# Nanobody substitutions at the S1-like domain of eIF1A

The target is the S1-like domain of eukaryotic translation initiation factor 1A (eIF1A) from *Schizosaccharomyces pombe*.

Target sequence: EKRELTYAEEGQMYAQVTKMLGNGRIEAACFDGVKRLGHIRGKLRKKVWINQGDIILLSLREFQDEKGDVILKYT

Starting nanobody, numbered sequentially like the target: QVQLQESGGGLVQAGGSLRLSCAASGRIGSFPAVGWYRQAPGKEREFVATIRRSGRTNYADSVKGRFTISRDNAKNTVYLQMNSLKPEDTAVYYCAAAAGPYVGGRITGDELSLYWGQGTQVTVSS

Every structure and binding effect described here is predicted by computation, not measured.

## CDR3 and the target's N-terminal loop

Binder Ile107 and Gly109 only graze target Arg3. What do I107F and G109N do together?

The mutant is predicted to bind more tightly and becomes the template, the design on which further mutants are built and against which they are judged. Phe107 rests on target Leu5 and forms a backbone hydrogen bond with it, while Asn109 bonds to the backbone of target Arg3 through both main chain and side chain. Fastening CDR3 along this loop probably helps, though neither substitution can take sole credit.

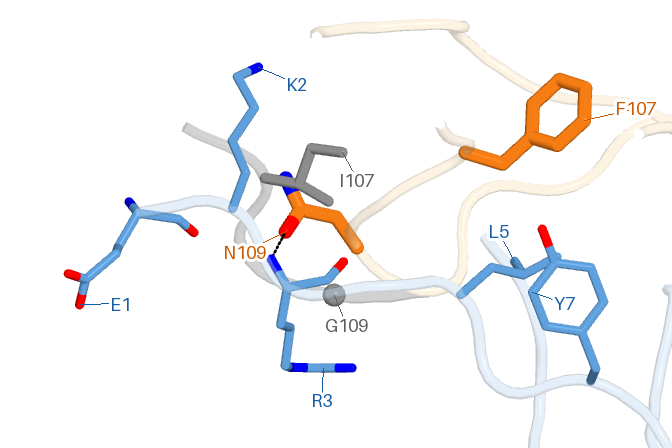
I107F and G109N near target Arg3 and Leu5, with old side chains gray, new ones orange and target residues blue. Only one of the repeated predictions is pictured each time, with dashes for its possible hydrogen bonds; a bond that most other predictions lack is treated as absent in the text.

## Around target Tyr14 and Phe31, and at the C-terminus

Binder Ala33 lies against target Phe31, while binder Arg52 and Ser113 only brush the target, around Gln12 and Ile55 respectively. How does a mutant with A33L, R52N and S113Y fare?

It is predicted to bind much more weakly, so the template stays. Leu33 reaches target Tyr14 as well as Phe31, but Asn52 finds no lasting partner and Tyr113 merely skims target Thr75. Binder Thr50 and Phe107 lose hydrogen bonds to the target backbone, which may contribute, but the blame cannot be assigned to one substitution.

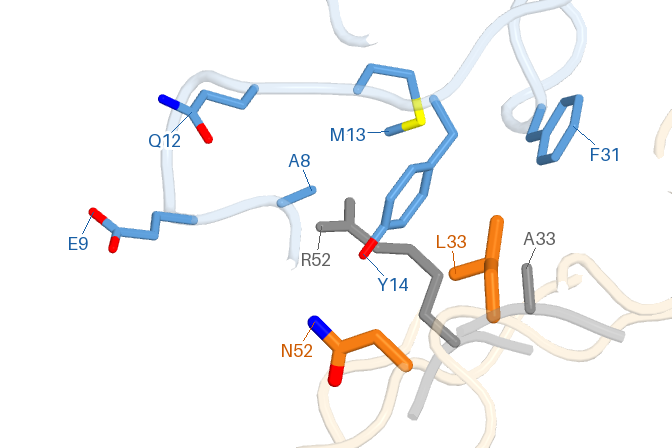
A33L and R52N near target Gln12, Tyr14 and Phe31.

In CDR1, Pro32 nestles against target Leu5, Tyr7 and Tyr14. What follows from P32A?

Weaker binding is predicted, and proline is retained. Ala32 still meets both tyrosines but no longer reaches Leu5. The proline ring probably supplies both nonpolar surface and a restraint on the loop's shape.

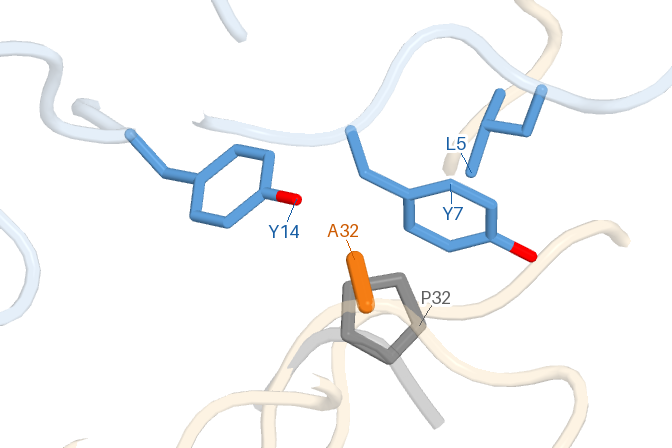
P32A beside target Leu5, Tyr7 and Tyr14.

In CDR2, Thr50 hydrogen-bonds to the backbone of target Phe31, Arg53 leans on target Tyr7, and Asn58 touches target Asp32. What is the effect of T50L, R53L and N58K?

This mutant is predicted to bind more weakly and is set aside. Leu50 trades the hydrogen bond for contact with target Met13, Phe31 and Asp32, while Leu53 stays on Tyr7. Lys58 forms a salt bridge with Asp32 but also approaches target Arg36. The lost bond and the neighboring positive charges may outweigh the gains.

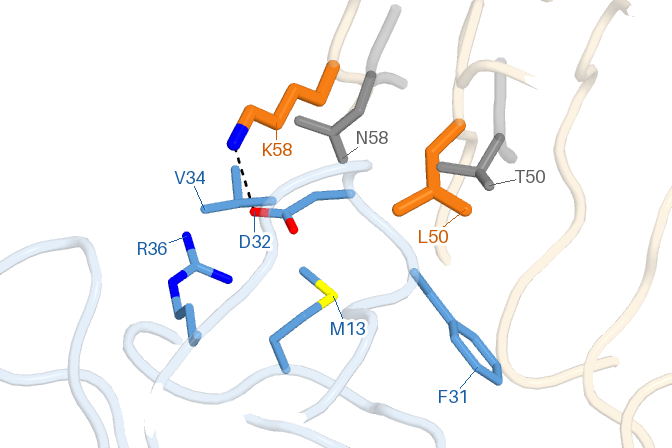
T50L and N58K near target Met13, Phe31, Asp32 and Arg36.

Glu111 in CDR3 makes only glancing contact with target Leu5 and Thr75. Does E111H make a difference?

The mutant is predicted to bind more weakly, so the template keeps Glu111. His111 settles on Thr75 and hydrogen-bonds to its backbone, but binder Thr108, Asn109 and Asp110 each lose an interaction with target Arg3. The local gain seems to come at the neighbors' expense.

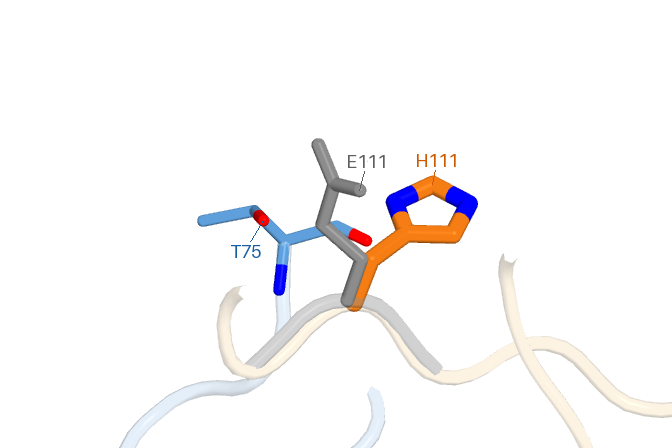
E111H beside target Thr75.

What if P32I puts a larger, branched side chain where binder Pro32 meets target Leu5, Tyr7 and Tyr14?

The nanobody is then predicted to bind far more weakly, and the substitution is dropped. It docks differently, with Ile32 against target Ala8, Met13 and Tyr14. Since a smaller and a larger nonpolar residue both do worse, proline's particular shape probably matters more than hydrophobicity alone.

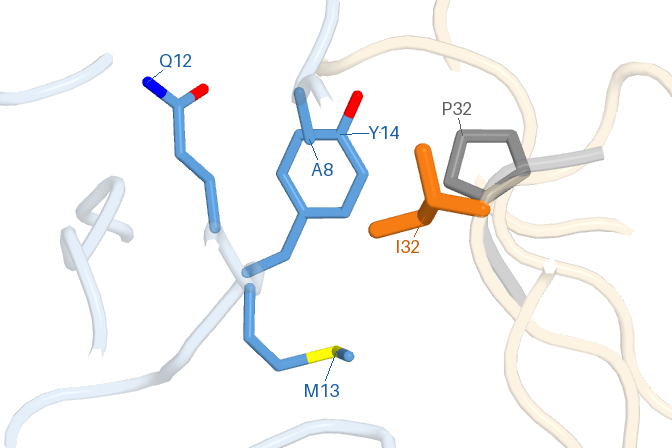
P32I near target Ala8, Met13 and Tyr14, with the old binder laid onto the new pose.

## CDR3 against the target's termini and nonpolar face

Binder Asn109 holds the backbone of target Arg3 with both its main chain and its side chain. How does N109S compare?

With serine, the binder is predicted to bind more weakly, so asparagine stays. Ser109 keeps only the main-chain bond, and binder Thr50, Thr108 and Asp110 also lose contacts. This wider loosening may matter more than the missing side-chain bond.

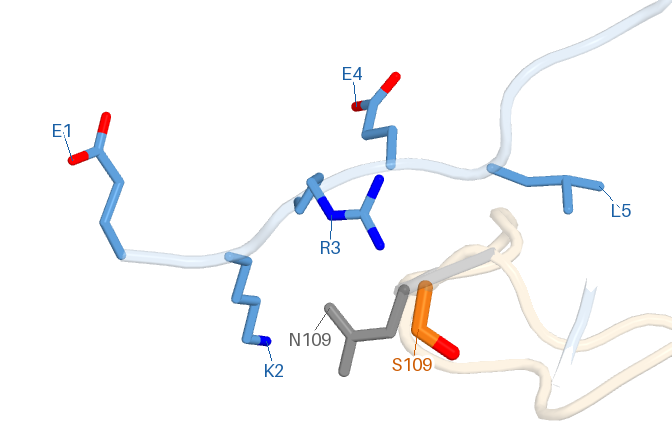
N109S beside target Glu1 through Leu5.

Binder Asp110 forms a salt bridge with target Arg3, hydrogen-bonds to target Thr6 and Thr75, and lies against target Leu72 and Tyr74. What does D110G do?

Predicted binding is much weaker, and the template is unchanged. Gly110 bonds to Arg3 and Thr75 through its backbone, but the salt bridge, the Thr6 bonds and the packing are gone. In this setting, aspartate appears to tie CDR3 to both ends of the target chain.

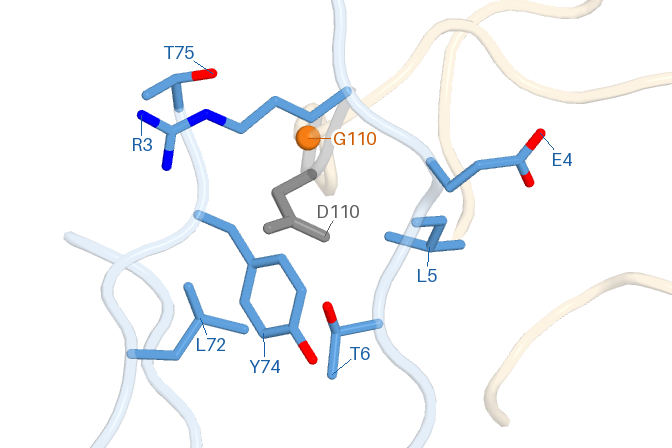
D110G among target Arg3, Thr6, Leu72, Tyr74 and Thr75.

Ala98, near the base of CDR3, touches target Phe31. What comes of enlarging it with A98L?

This mutant is predicted to bind more tightly and takes over as the template. Leu98 contacts target Tyr14 and Ile55 as well as Phe31. It likely covers a nonpolar patch that alanine is too short to span, repaying the contacts lost by binder Ala33 and Leu114.

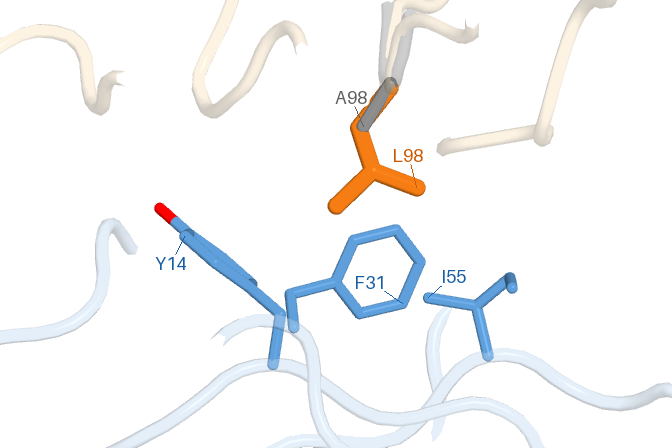
A98L beside target Tyr14, Phe31 and Ile55.

Binder Asn109 now touches target Lys2 while keeping its bonds to target Arg3. What happens with N109Y?

The mutant is predicted to bind about as tightly as the template, which stays. Tyr109 preserves the Lys2 contact and the main-chain bond, and binder Val103 also reaches Lys2. Asparagine's side-chain bond thus seems dispensable here.

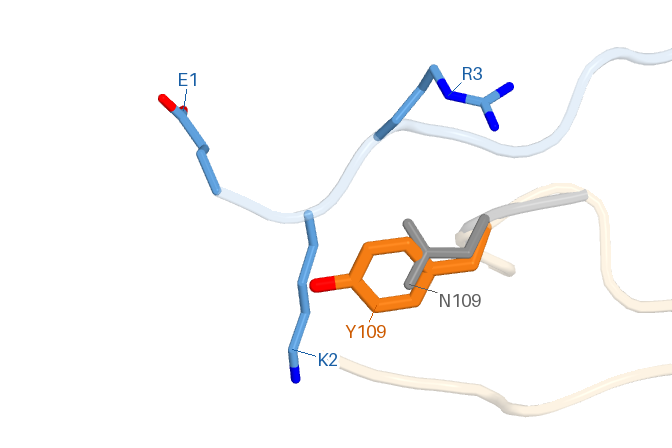
N109Y near target Glu1, Lys2 and Arg3.

## The CDR2 and CDR3 sides of the interface

Binder Asn58 touches target Asp32, binder Thr108 lies on target Lys2 and Arg3, and binder Glu111 grazes target Leu5 and Thr75. What do N58Y, T108Y and E111H do in combination?

Tighter binding is predicted, and all three enter the template. Tyr58 adds contact with target Met13, Tyr108 extends to target Glu4, and His111 rests on and hydrogen-bonds to Thr75. The broad aromatic rings plausibly bury more surface. E111H alone was unfavorable in an earlier template, so it may either depend on its surroundings or be a cost that the tyrosines cover.

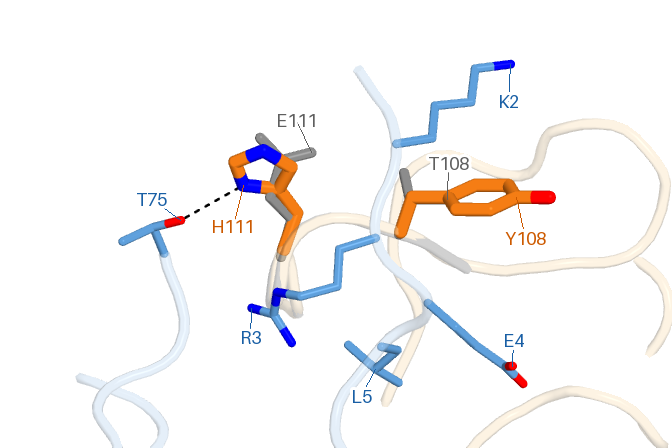
T108Y and E111H near target Lys2, Arg3, Glu4 and Thr75.

In this template, binder Asp110 still links target Arg3 and Thr6 with Leu72, Tyr74 and Thr75. How does D110G fare here?

It is predicted to bind more weakly and is not kept. Gly110 makes only a backbone bond with target Tyr74, and binder Asn109 loses its main-chain bond to Arg3. This suggests that aspartate also helps position its neighbors.

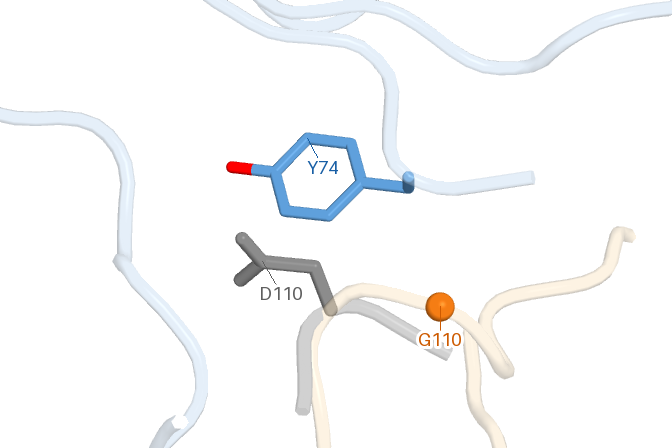
D110G near target Tyr74, with the old binder laid onto the new pose.

Binder Ile28 in CDR1 has no stable target contact, Arg52 in CDR2 bonds to the backbone of target Gln12 and leans on target Tyr14, and binder Asp110 bridges the target's termini. What results from I28T, R52F and D110G together?

Predicted binding is about unchanged, and the template stays. Thr28 remains uninvolved, Gly110 keeps only a backbone bond with target Thr75, and Phe52 spreads over target Ala8, Met13, Tyr14 and Phe31. Because D110G alone is unfavorable, the other substitutions apparently compensate. The nonpolar packing of Phe52 is the likelier source, though it is not tested separately.

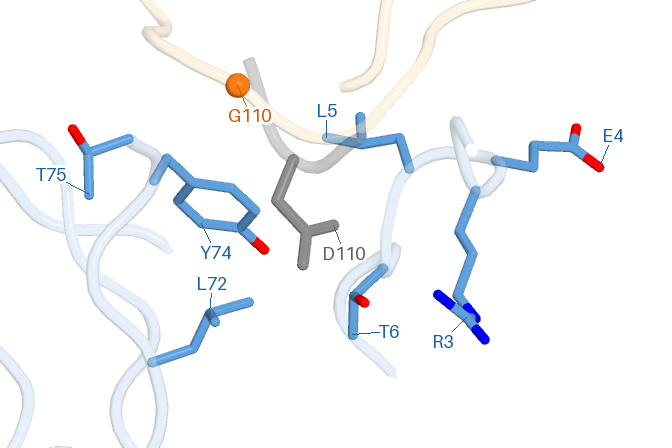
D110G with target Arg3, Thr6, Tyr74 and Thr75.

Binder Asn109 bonds to target Arg3, binder His111 and Leu112 both bond to target Thr75, and Leu112 also sits against target Leu5 and Tyr74. What is the result of N109D, H111N and L112V?

The combination is predicted to bind more weakly and is discarded. Asp109 gains a salt bridge with Arg3, but binder Asp110 loses its own, along with its bonds to target Thr6. Asn111 pairs with the Thr75 backbone, and the shorter Val112 retains only Tyr74. The adjacent aspartates may compete for one arginine, and reduced packing could add to the cost.

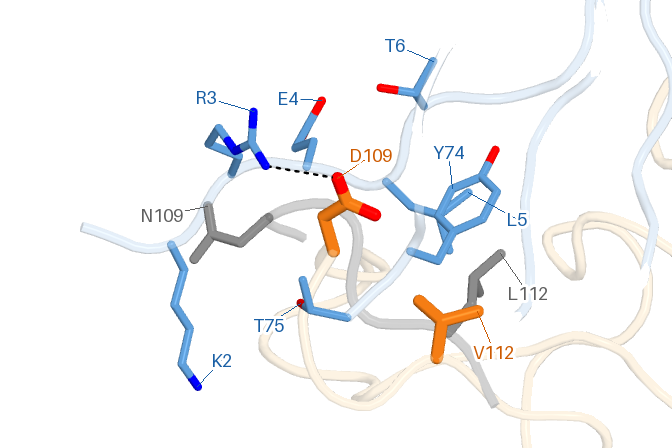
N109D and L112V near target Arg3, Leu5, Tyr74 and Thr75.

Binder Phe107, Asn109 and His111 hydrogen-bond to target Leu5, Arg3 and Thr75, respectively. What changes with F107I, N109G and H111S?

This mutant is predicted to bind about equally well and does not replace the template. Ile107 and Gly109 keep the main-chain bonds, Ile107 still lies on Leu5, and Ser111 bonds to the Thr75 backbone. Positions 107 and 109 are back to their starting residues, so in this context the backbone pairing seems to hold without phenylalanine or asparagine.

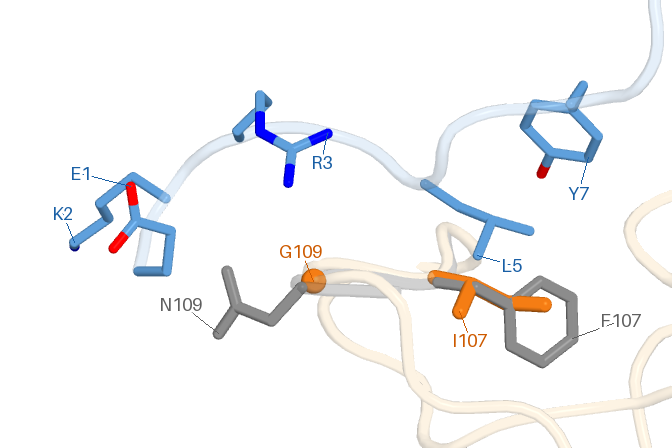
F107I and N109G near target Arg3 and Leu5.

Binder Val103 skims target Lys2, binder Phe107 pairs with target Leu5, and binder Tyr108 covers target Lys2, Arg3 and Glu4. Where do V103Y, F107L and Y108D lead?

They give a mutant predicted to bind more weakly, and none is kept. Tyr103 bonds to Lys2 through its backbone, but Leu107 touches Leu5 without the hydrogen bond, and Asp108 hardly reaches target Glu1 and Arg3. Replacing a broad ring with a short acid may loosen this stretch, although the three effects cannot be separated.

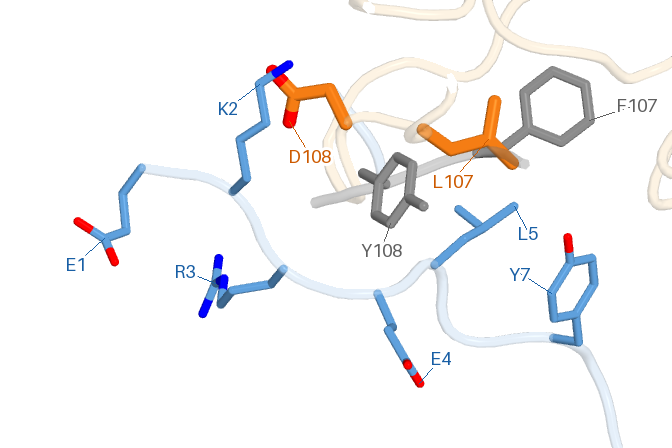
F107L and Y108D beside target Glu1 through Leu5.

Arg53 in CDR2 rests against target Tyr7. Does R53I alter the picture?

Little change in binding is predicted, and the template is retained. Ile53 also rests on Tyr7, which suggests that this contact needs nonpolar surface more than charge. Elsewhere, binder Pro32, Ala33 and Thr50 gain contacts while Phe47 and Phe107 lose some.

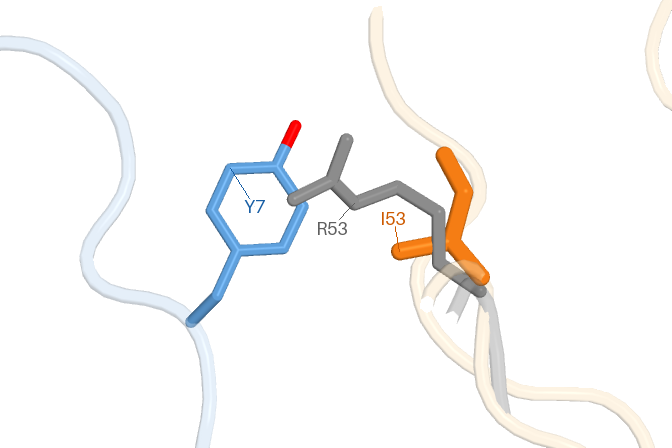
R53I beside target Tyr7.

## The interface as a whole

The best design overall carries N58Y, A98L, I107F, T108Y, G109N and E111H, and it is predicted to bind much more tightly than the start, with a confidently modelled interface.

Its sequence: QVQLQESGGGLVQAGGSLRLSCAASGRIGSFPAVGWYRQAPGKEREFVATIRRSGRTYYADSVKGRFTISRDNAKNTVYLQMNSLKPEDTAVYYCAALAGPYVGGRFYNDHLSLYWGQGTQVTVSS

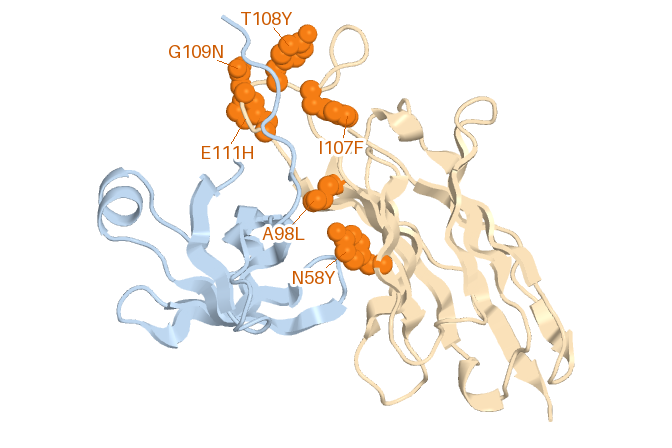
The final complex, with the target pale blue, the binder pale orange and side chains that differ from the start as orange spheres.

The predictions favor a binder that covers the target's nonpolar face and holds both ends of its chain. On the face, they favor leucine at binder position 98, against target Tyr14, Phe31 and Ile55, and proline at 32, against target Tyr7 and Tyr14. Combined substitutions give less direct support for a small hydrogen-bonding residue at binder position 50, a large side chain at 52 and tyrosine at 58.

At the termini, they favor binder Asp110 bridging target Arg3, Thr6 and the C-terminal residues, with the CDR3 backbone paired to target Arg3, Leu5 and Thr75. Binder Tyr108 and Leu112 appear to add useful packing. Binder positions 53, 107, 109 and 111 accept some variety, depending on their surroundings.

The predictions argue against alanine or isoleucine at binder position 32, serine at 109, and removing the Asp110 side chain without compensation. More tentatively, they disfavor a positive charge near target Arg36 and extra acids at binder positions 108 and 109.